Binder design against a bacterial DUF4258 domain-containing protein

Target sequence: MKPTVDGERIRAAVRQGRLQWHQHALERCLERGISREEIVDVLVKGEIIEVYGQDKPYPSCLMLYVAREVLHVIAALDDDAGICHVITAYRPDLEHFEPGFRKRRK

Starting binder sequence: MKLTESQKFRLRMLLLSWKREHGEDAPEKEPAIRYASAILKEKDPERVRRAFEKLIEVLEAAGEEEAVAEVKALLEEFEQ

Structure prediction before any mutation:
């Protein structure tokens, strides 16, 4: 059985300094006023609410953390290298998610 | 006239970011993924150029201005 993405592997990658920030993700976070510290909080303290095991080049997941406000982070895990890639981050909205921001609207 | 591994990685990560931004499995996402896969796999430069053009068209139709700009930059780098 091969793990795809789990929270312990994400946290391990972050603790080991194996967190990759990509230009597109950084630009989006800057536009949205989401700091790197807030994203790290989601990766370390958040919960995985969706898993995208078929994503390429690496499987990814959607993580949620509630601090001053609810944040969503999409993280991809290069499990072989132990690297967590920050794909994007945003504040979820009620057009796409139900209250609580854990379930997508249909 | 070949994409470098760095350029291929940029395309892969851009597409993943776009796919997940507000992503459900929207119908327009599958064409973009197919064209990006063609860009990554195809060896004939003319077919690569056409796949770039198709990807740009799909992203423009989806209103993805930032993604369009990045893919256009990659196409210019490919053509030099």

All structures and binding effects here were computed, and none was measured experimentally.

1. Changing the binder's leucine 14 to phenylalanine, arginine 20 to tyrosine, glycine 23 to alanine and glutamate 24 to aspartate was predicted to weaken binding. In the parent sequence, the first helix had set Leu14 against the target's His24 and Arg20 against its Tyr52 and Ile74, with a salt bridge to Asp55. Tyrosine lacks the charge for that bridge, but the mutant had no reliable pose in which to trace the cause.

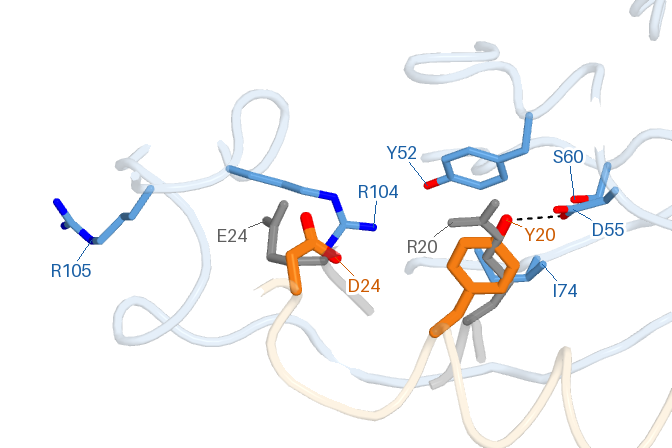
Arginine 20 to tyrosine and glutamate 24 to aspartate near the target's Tyr52, Asp55, Ile74 and Arg104, with old side chains gray, new ones orange and target residues blue. Dashes in these pictures mark polar contacts in a single prediction; the text goes by what most predictions agree on, which may be fewer bonds.

2. Predicted affinity after changing arginine 12 to tyrosine, glutamate 24 to leucine, lysine 54 to asparagine and alanine 67 to lysine turned out lower. Arg12 had rested on the target's Pro57, whereas Glu24 only grazed the target and the other two made no lasting contact. This mutant could not be placed with confidence either, leaving the loss unexplained.

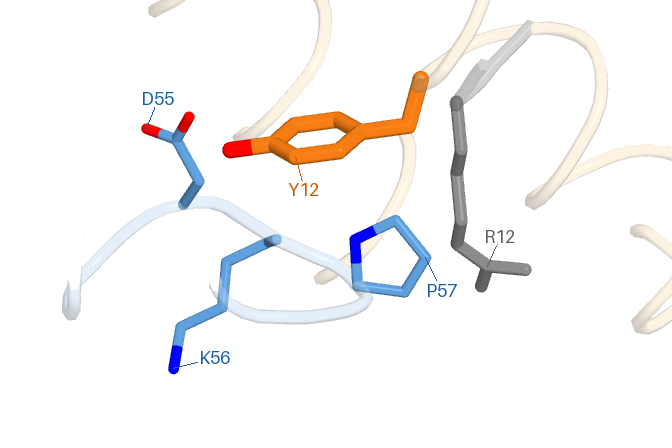
Arginine 12 to tyrosine beside the target's Asp55, Lys56 and Pro57.

3. With phenylalanine 9 changed to asparagine, arginine 12 to histidine, methionine 13 to leucine and arginine 20 to methionine, predicted binding moved sharply downward. Phe9 had lain against the target's Tyr58, and Met13 against its His22, Pro57 and His85. Giving up an aromatic ring and the Asp55 salt bridge together may have undermined the first helix's hold, although no dependable pose emerged.

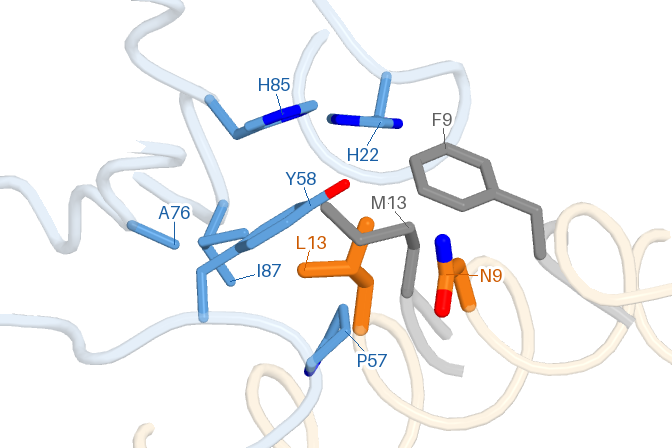
Methionine 13 to leucine and phenylalanine 9 to asparagine near the target's His22, Pro57, Tyr58 and His85.

4. The lysine 19 to arginine and glutamate 66 to aspartate replacements left predicted affinity about the same. Arg19 lost the first helix's lysine bridge to the target's Asp55. On the fourth helix, Asp66 still paired with the target's Arg28 and added a hydrogen bond to His24, but remained near the like-charged Glu31. Gain and loss may have cancelled, and the starting sequence stayed the parent.

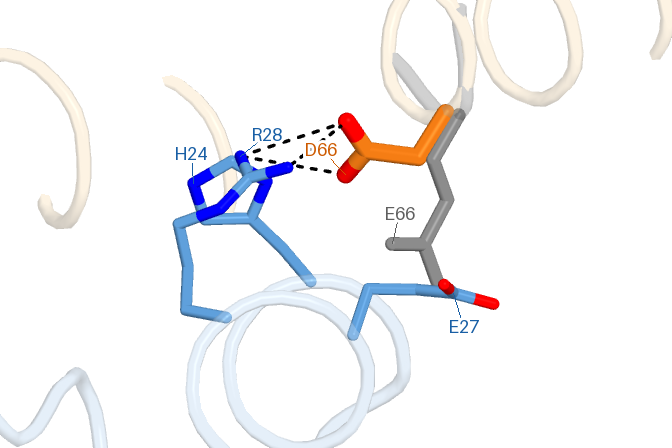
Glutamate 66 to aspartate near the target's His24, Glu27 and Arg28, with the old binder laid onto the new pose.

5. Changing arginine 12 to tryptophan, arginine 20 to histidine, glutamate 21 to glycine and glutamate 70 to arginine was predicted to strengthen binding. Trp12 spread its broad ring over the target's Lys56 as well as Pro57. His20 kept the packing on Tyr52 and Ile74 and held Asp55 through a hydrogen bond. Arg70 reached the target's Gln23 and His24 from the fourth helix, where glutamate had made no stable contact. These gains apparently outweighed the loss of Glu21's bonds to the target's Arg32 and Thr88. All four replacements entered the parent sequence, their separate contributions unknown.

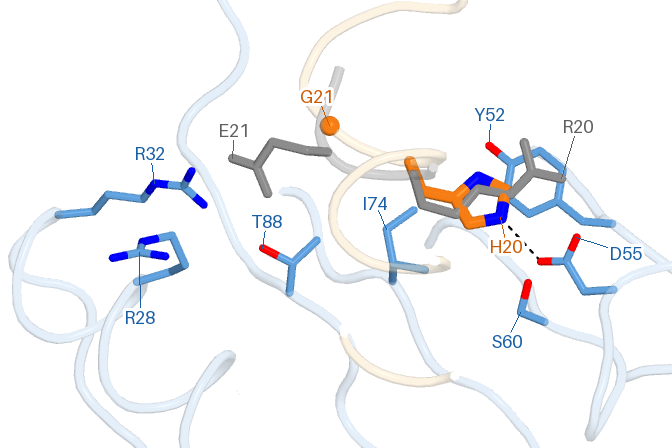
Arginine 20 to histidine and glutamate 21 to glycine among the target's Arg32, Tyr52, Asp55, Ile74 and Thr88.

6. Predicted affinity following tryptophan 12 to arginine, serine 17 to threonine, glycine 23 to tyrosine and glutamate 66 to leucine was much lower. Arg12 touched the same target residues as tryptophan, but without the ring. Thr17 traded a hydrogen bond to the target's His24 for packing on His24 and Ile87, while Tyr23 put bulk against His96 where the loop had had a flexible glycine. Leu66 gave up bonds to the target's His24 and Arg28. Any of these could have contributed.

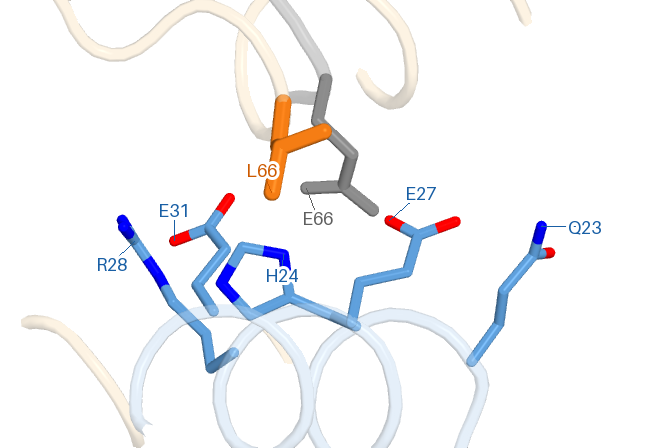
Glutamate 66 to leucine beside the target's His24, Glu27, Arg28 and Glu31.

7. For phenylalanine 9 to leucine together with glutamate 66 to leucine, the predicted direction was upward. Leu9 kept only the target's His22 from phenylalanine's wider footprint. Leu66 lay against the target's Glu27 and Glu31, while the binder's Glu64 took over the bridge to Arg28 and its Arg70 paired with Glu27. A neutral side chain plausibly suited those acidic neighbours better. Both replacements were carried forward, which suggested that Leu66 alone had not caused the previous mutant's decline.

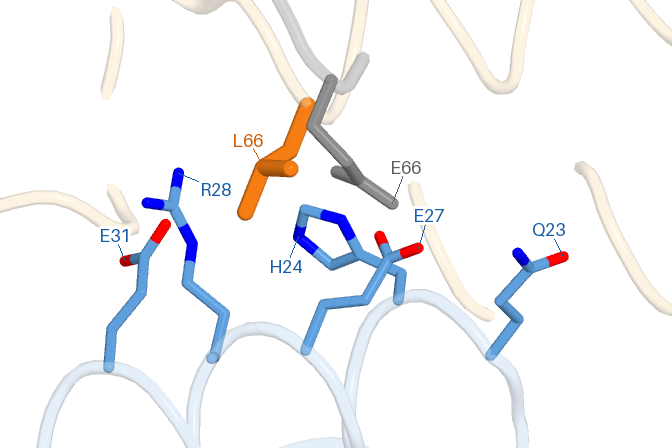
Glutamate 66 to leucine near the target's Glu27, Arg28 and Glu31.

8. The leucine 9 to methionine, histidine 20 to arginine, glutamate 24 to isoleucine and alanine 67 to glycine replacements compromised predicted affinity. Met9 shifted from the target's His22 to Pro57 and Tyr58, and Arg20 restored the salt bridge to Asp55. Ile24, however, lost the bridge that glutamate had made to the target's Arg32. Glycine may also have loosened the fourth helix, so the result did not isolate a preference at position 20.

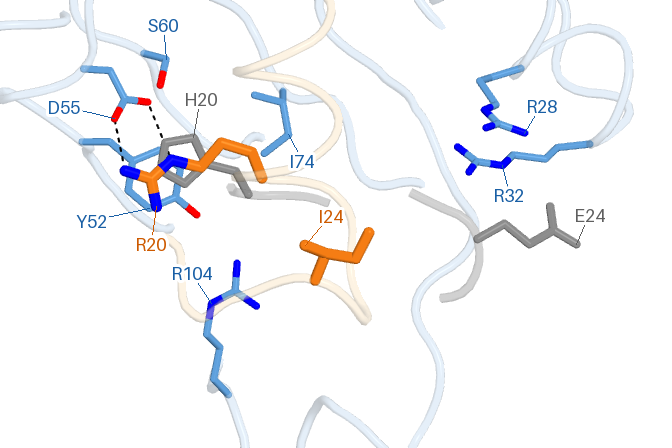
Histidine 20 to arginine and glutamate 24 to isoleucine near the target's Arg32, Tyr52, Asp55 and Ile74.

9. Changing histidine 22 to proline and alanine 73 to glutamate was predicted to strengthen binding. The binder's His22, in the loop after the first helix, had touched the target's Tyr90, Pro92, Asp93, His96 and Phe97. Pro22 settled on Arg32 and Tyr90 instead, and the binder's Glu24 lost its Arg32 bridge. Glu73 only brushed the target's Gln23. The contacts offered no clear reason for the gain, though proline may have steadied the loop. Both replacements joined the parent sequence.

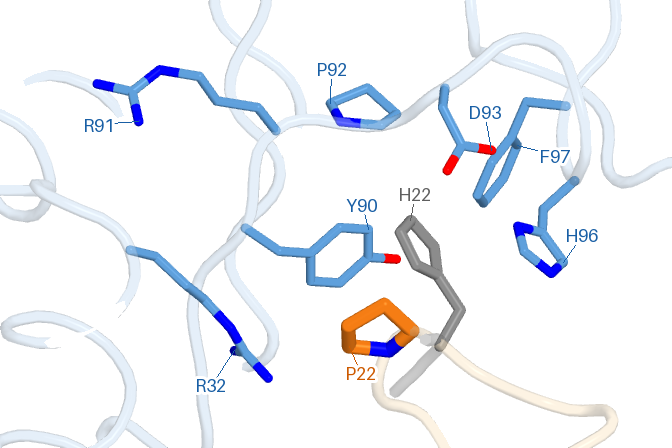
Histidine 22 to proline near the target's Arg32, Tyr90, His96 and Phe97.

10. After leucine 14 to valine and isoleucine 39 to valine, computed affinity came out lower. Val14 still touched the target's His24, and position 39, in the second helix, remained outside the interface. The binder's Met13 lost the target's Pro57 and His85, although new hydrogen bonds appeared elsewhere. Valine is shorter than leucine and less suited to a helix, so the first helix may have seated differently.

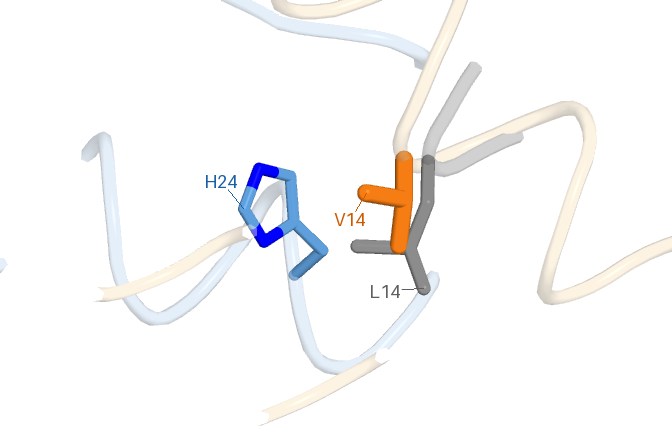
Leucine 14 to valine beside the target's His24.

11. With leucine 15 changed to isoleucine and glutamate 24 to proline, predicted binding went down. Neither residue at position 15 engaged the target consistently, and Pro24 touched its His96 just as glutamate had. The binder's Leu66 lost the target's Glu31, but the contacts explained little. A branched residue in the helix or a further constraint on the loop may have been responsible.

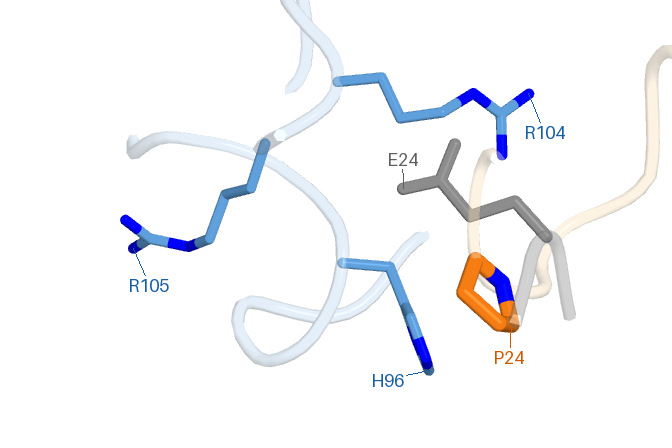
Glutamate 24 to proline near the target's His96, Arg104 and Arg105.

12. The leucine 9 to isoleucine and glutamate 24 to serine replacements had little effect on predicted affinity. Ile9 only skimmed the target's His22 and nearby residues, Ser24 let go of His96, and the binder's Met13 picked up the target's Tyr58. Both replaced positions appeared to have some latitude. Leu66 again lost the target's Glu31, so that loss alone was unlikely to explain the preceding result. The parent sequence was retained.

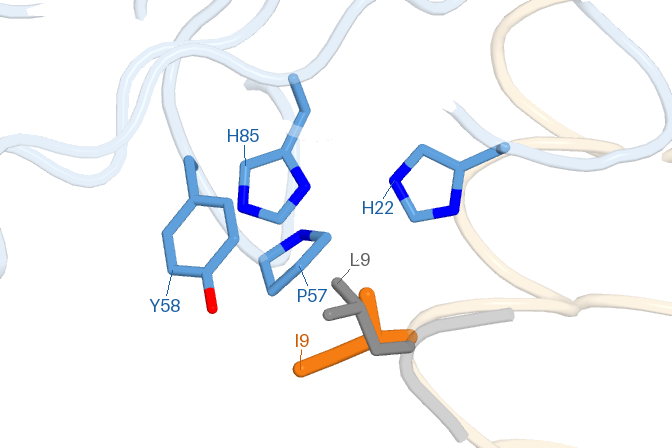
Leucine 9 to isoleucine near the target's His22, Pro57, Tyr58 and His85.

13. Changing tryptophan 12 to histidine, proline 22 to glycine, glutamate 24 to lysine and arginine 70 to glutamate was predicted to weaken binding. His12 added a hydrogen bond to the backbone of the target's Lys56, Lys24 paired with its Asp93, and the binder's Asp25 bridged to the target's Arg28 and Arg32. Against this, Gly22 lost proline's packing and Glu70 turned attraction to the target's Glu27 into likely repulsion. The new polar contacts apparently did not compensate.

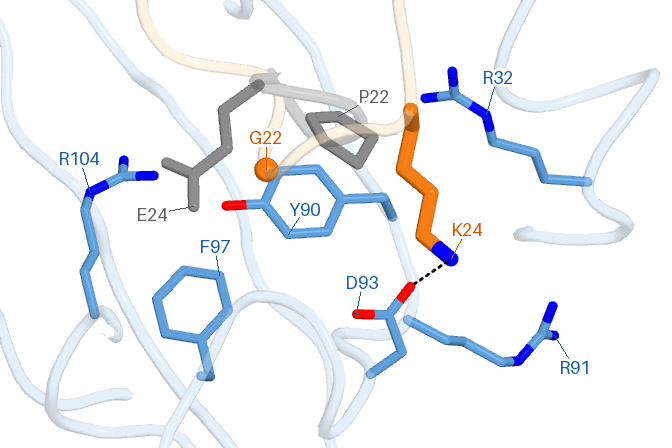
Glutamate 24 to lysine and proline 22 to glycine near the target's Arg32, Tyr90 and Asp93, with the old binder laid onto the new pose.

14. Modelled affinity following aspartate 25 to leucine and arginine 70 to phenylalanine turned out lower. Leu25 removed a negative charge near the target's Glu95 but found no partner. Phe70 lost arginine's packing on the target's Gln23 and its bridge to Glu27, and the binder's Leu66 came away from Glu27 and Glu31. Arg70 may have been holding the fourth helix against this acidic patch.

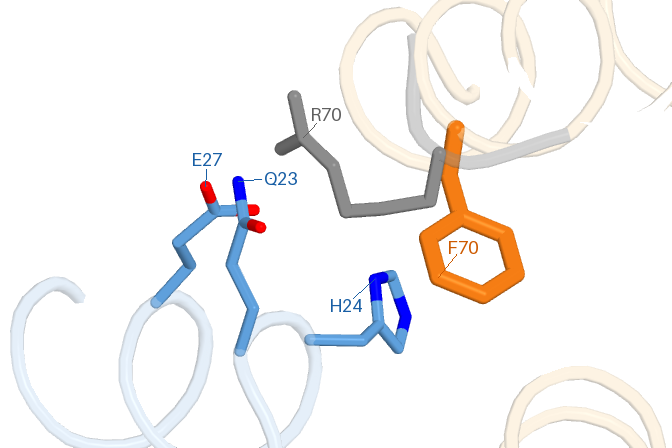
Arginine 70 to phenylalanine beside the target's Gln23, His24 and Glu27.

15. For histidine 20 to methionine with glutamate 64 to glutamine, predicted binding fell steeply. Met20 packed on the target's Tyr52, Cys61, Leu62 and Ile74 but lost the hydrogen bond to Asp55, from which the binder's Leu16 also withdrew. In a binder loop, Gln64 reduced the salt bridge with the target's Arg28 to a hydrogen bond. Extra nonpolar packing seemed a poor exchange for these interactions, though their costs could not be separated.

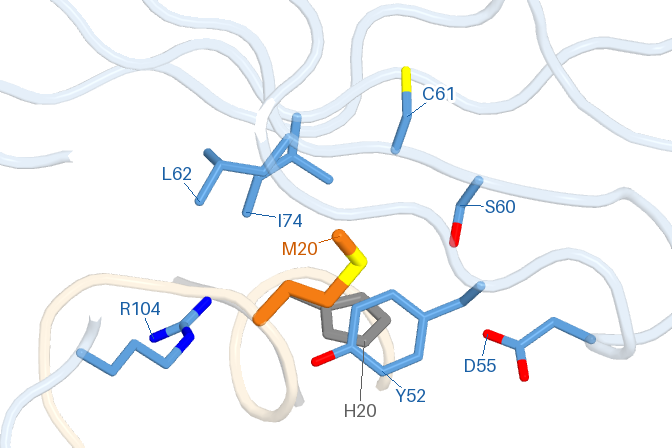
Histidine 20 to methionine among the target's Tyr52, Asp55, Cys61, Leu62 and Ile74.

16. The proline 22 to tryptophan and arginine 70 to tyrosine replacements reduced predicted affinity. Despite its size, Trp22 made no lasting contact where proline had met the target's Arg32 and Tyr90. Tyr70 leaned on the target's His24 but gave up Gln23 and the Glu27 bridge. As with phenylalanine, an uncharged ring seemed unable to stand in for arginine.

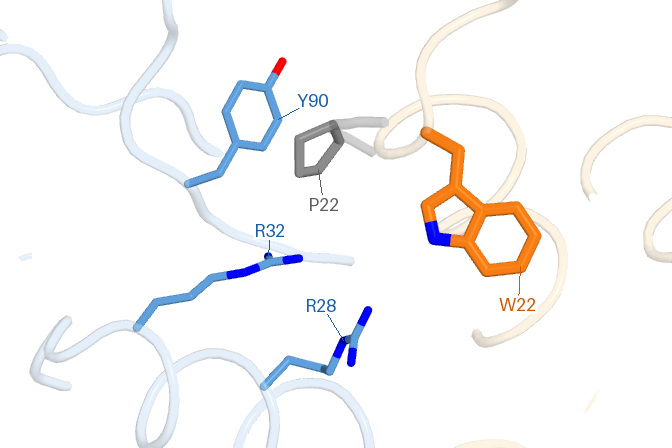
Proline 22 to tryptophan near the target's Arg28, Arg32 and Tyr90.

17. Changing proline 22 to aspartate and glutamate 24 to arginine was predicted to leave binding roughly unchanged. Asp22 exchanged proline's packing for a salt bridge to the target's Arg32, and Arg24 stayed on its His96 despite the reversed charge. Engaging Arg32 by either means may have been sufficient, since glycine and tryptophan had done neither. The parent sequence was kept.

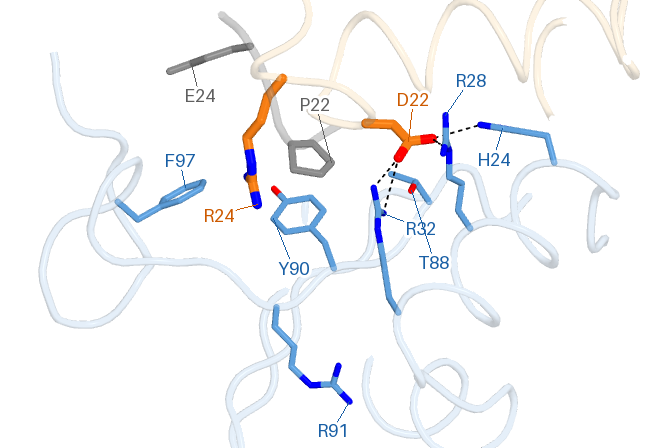
Proline 22 to aspartate and glutamate 24 to arginine near the target's Arg32 and Tyr90, with the old binder laid onto the new pose.

18. Predicted affinity after leucine 16 to glutamine, serine 17 to aspartate, glutamate 24 to lysine and aspartate 25 to alanine was far lower. Gln16 kept the target's Ile87 but lost Asp55. Asp17 pressed on the target's His24 and Thr88 and bridged to Arg28, while Lys24 and Ala25 found no stable partners. The binder's Met13 and His20 both lost packing, suggesting that a polar and a charged replacement in the middle of this face had disturbed the first helix's fit.

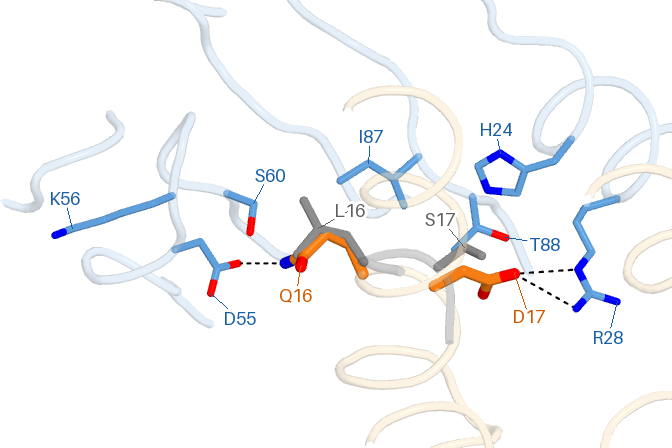
Serine 17 to aspartate and leucine 16 to glutamine near the target's His24, Arg28, Asp55, Ile87 and Thr88.

19. With leucine 14 changed to threonine and glutamate 24 to tyrosine, predicted binding moved strongly downward. Thr14 still met the target's His24, Tyr24 shifted from His96 to Arg104, and the binder's His20 lost its packing on the target's Asp55. The contacts did not account for so large a drop. Threonine, like valine, is short and branched near the backbone, and may have supported the helix poorly.

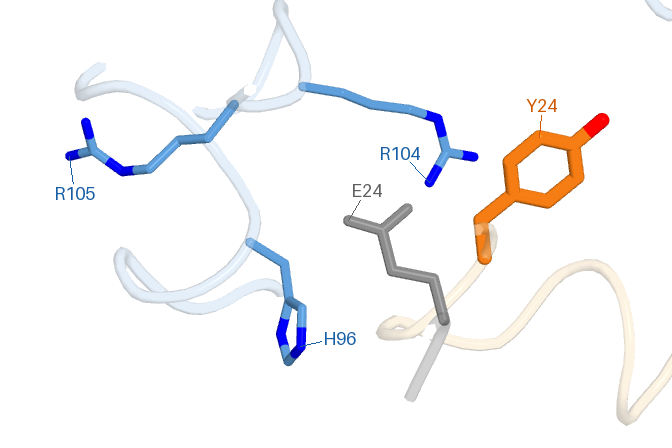
Glutamate 24 to tyrosine near the target's His96, Arg104 and Arg105.

The best design was mutant 9, which accumulated Leu9, Trp12, His20, Gly21, Pro22, Leu66, Arg70 and Glu73. It was predicted to bind far better than the starting binder, with a confidently modelled interface.

Final binder sequence: MKLTESQKLRLWMLLLSWKHGPGEDAPEKEPAIRYASAILKEKDPERVRRAFEKLIEVLEAAGEELAVARVKELLEEFEQ

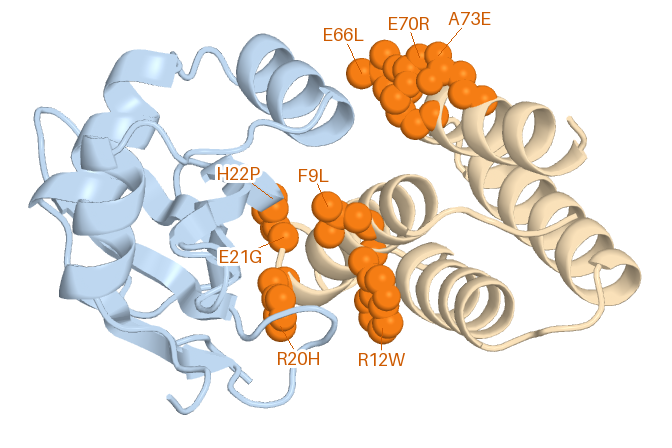
The final complex, with the target pale blue, the binder pale orange and the side chains that differ from the start shown as orange spheres.

Every mutant combined replacements, so the preferences at individual positions remained inferences. The predictions favored a largely nonpolar face on the binder's first helix: leucine or isoleucine at 9 near the target's His22, Trp12 over Lys56 and Pro57, Met13 against His22, Pro57, His85 and Ile87, Leu14 on His24, and Leu16 on Asp55 and Ile87. Binder position 20 did best with histidine, which both packed on the target's Tyr52 and Ile74 and hydrogen-bonded to Asp55, with the binder's Lys19 supplying a salt bridge alongside.

In the following loop, the predictions favored proline or aspartate at 22 to engage the target's Arg32, while position 24 tolerated serine or arginine but showed no gain from any replacement. On and just before the fourth helix, they favored matching the target's charges, with Glu64 facing Arg28, a neutral Leu66 beside Glu27 and Glu31, and Arg70 paired with Glu27. They argued against short branched residues at binder position 14, enlarging Ser17, methionine at 20, glycine or tryptophan at 22, and acidic or aromatic residues at 70.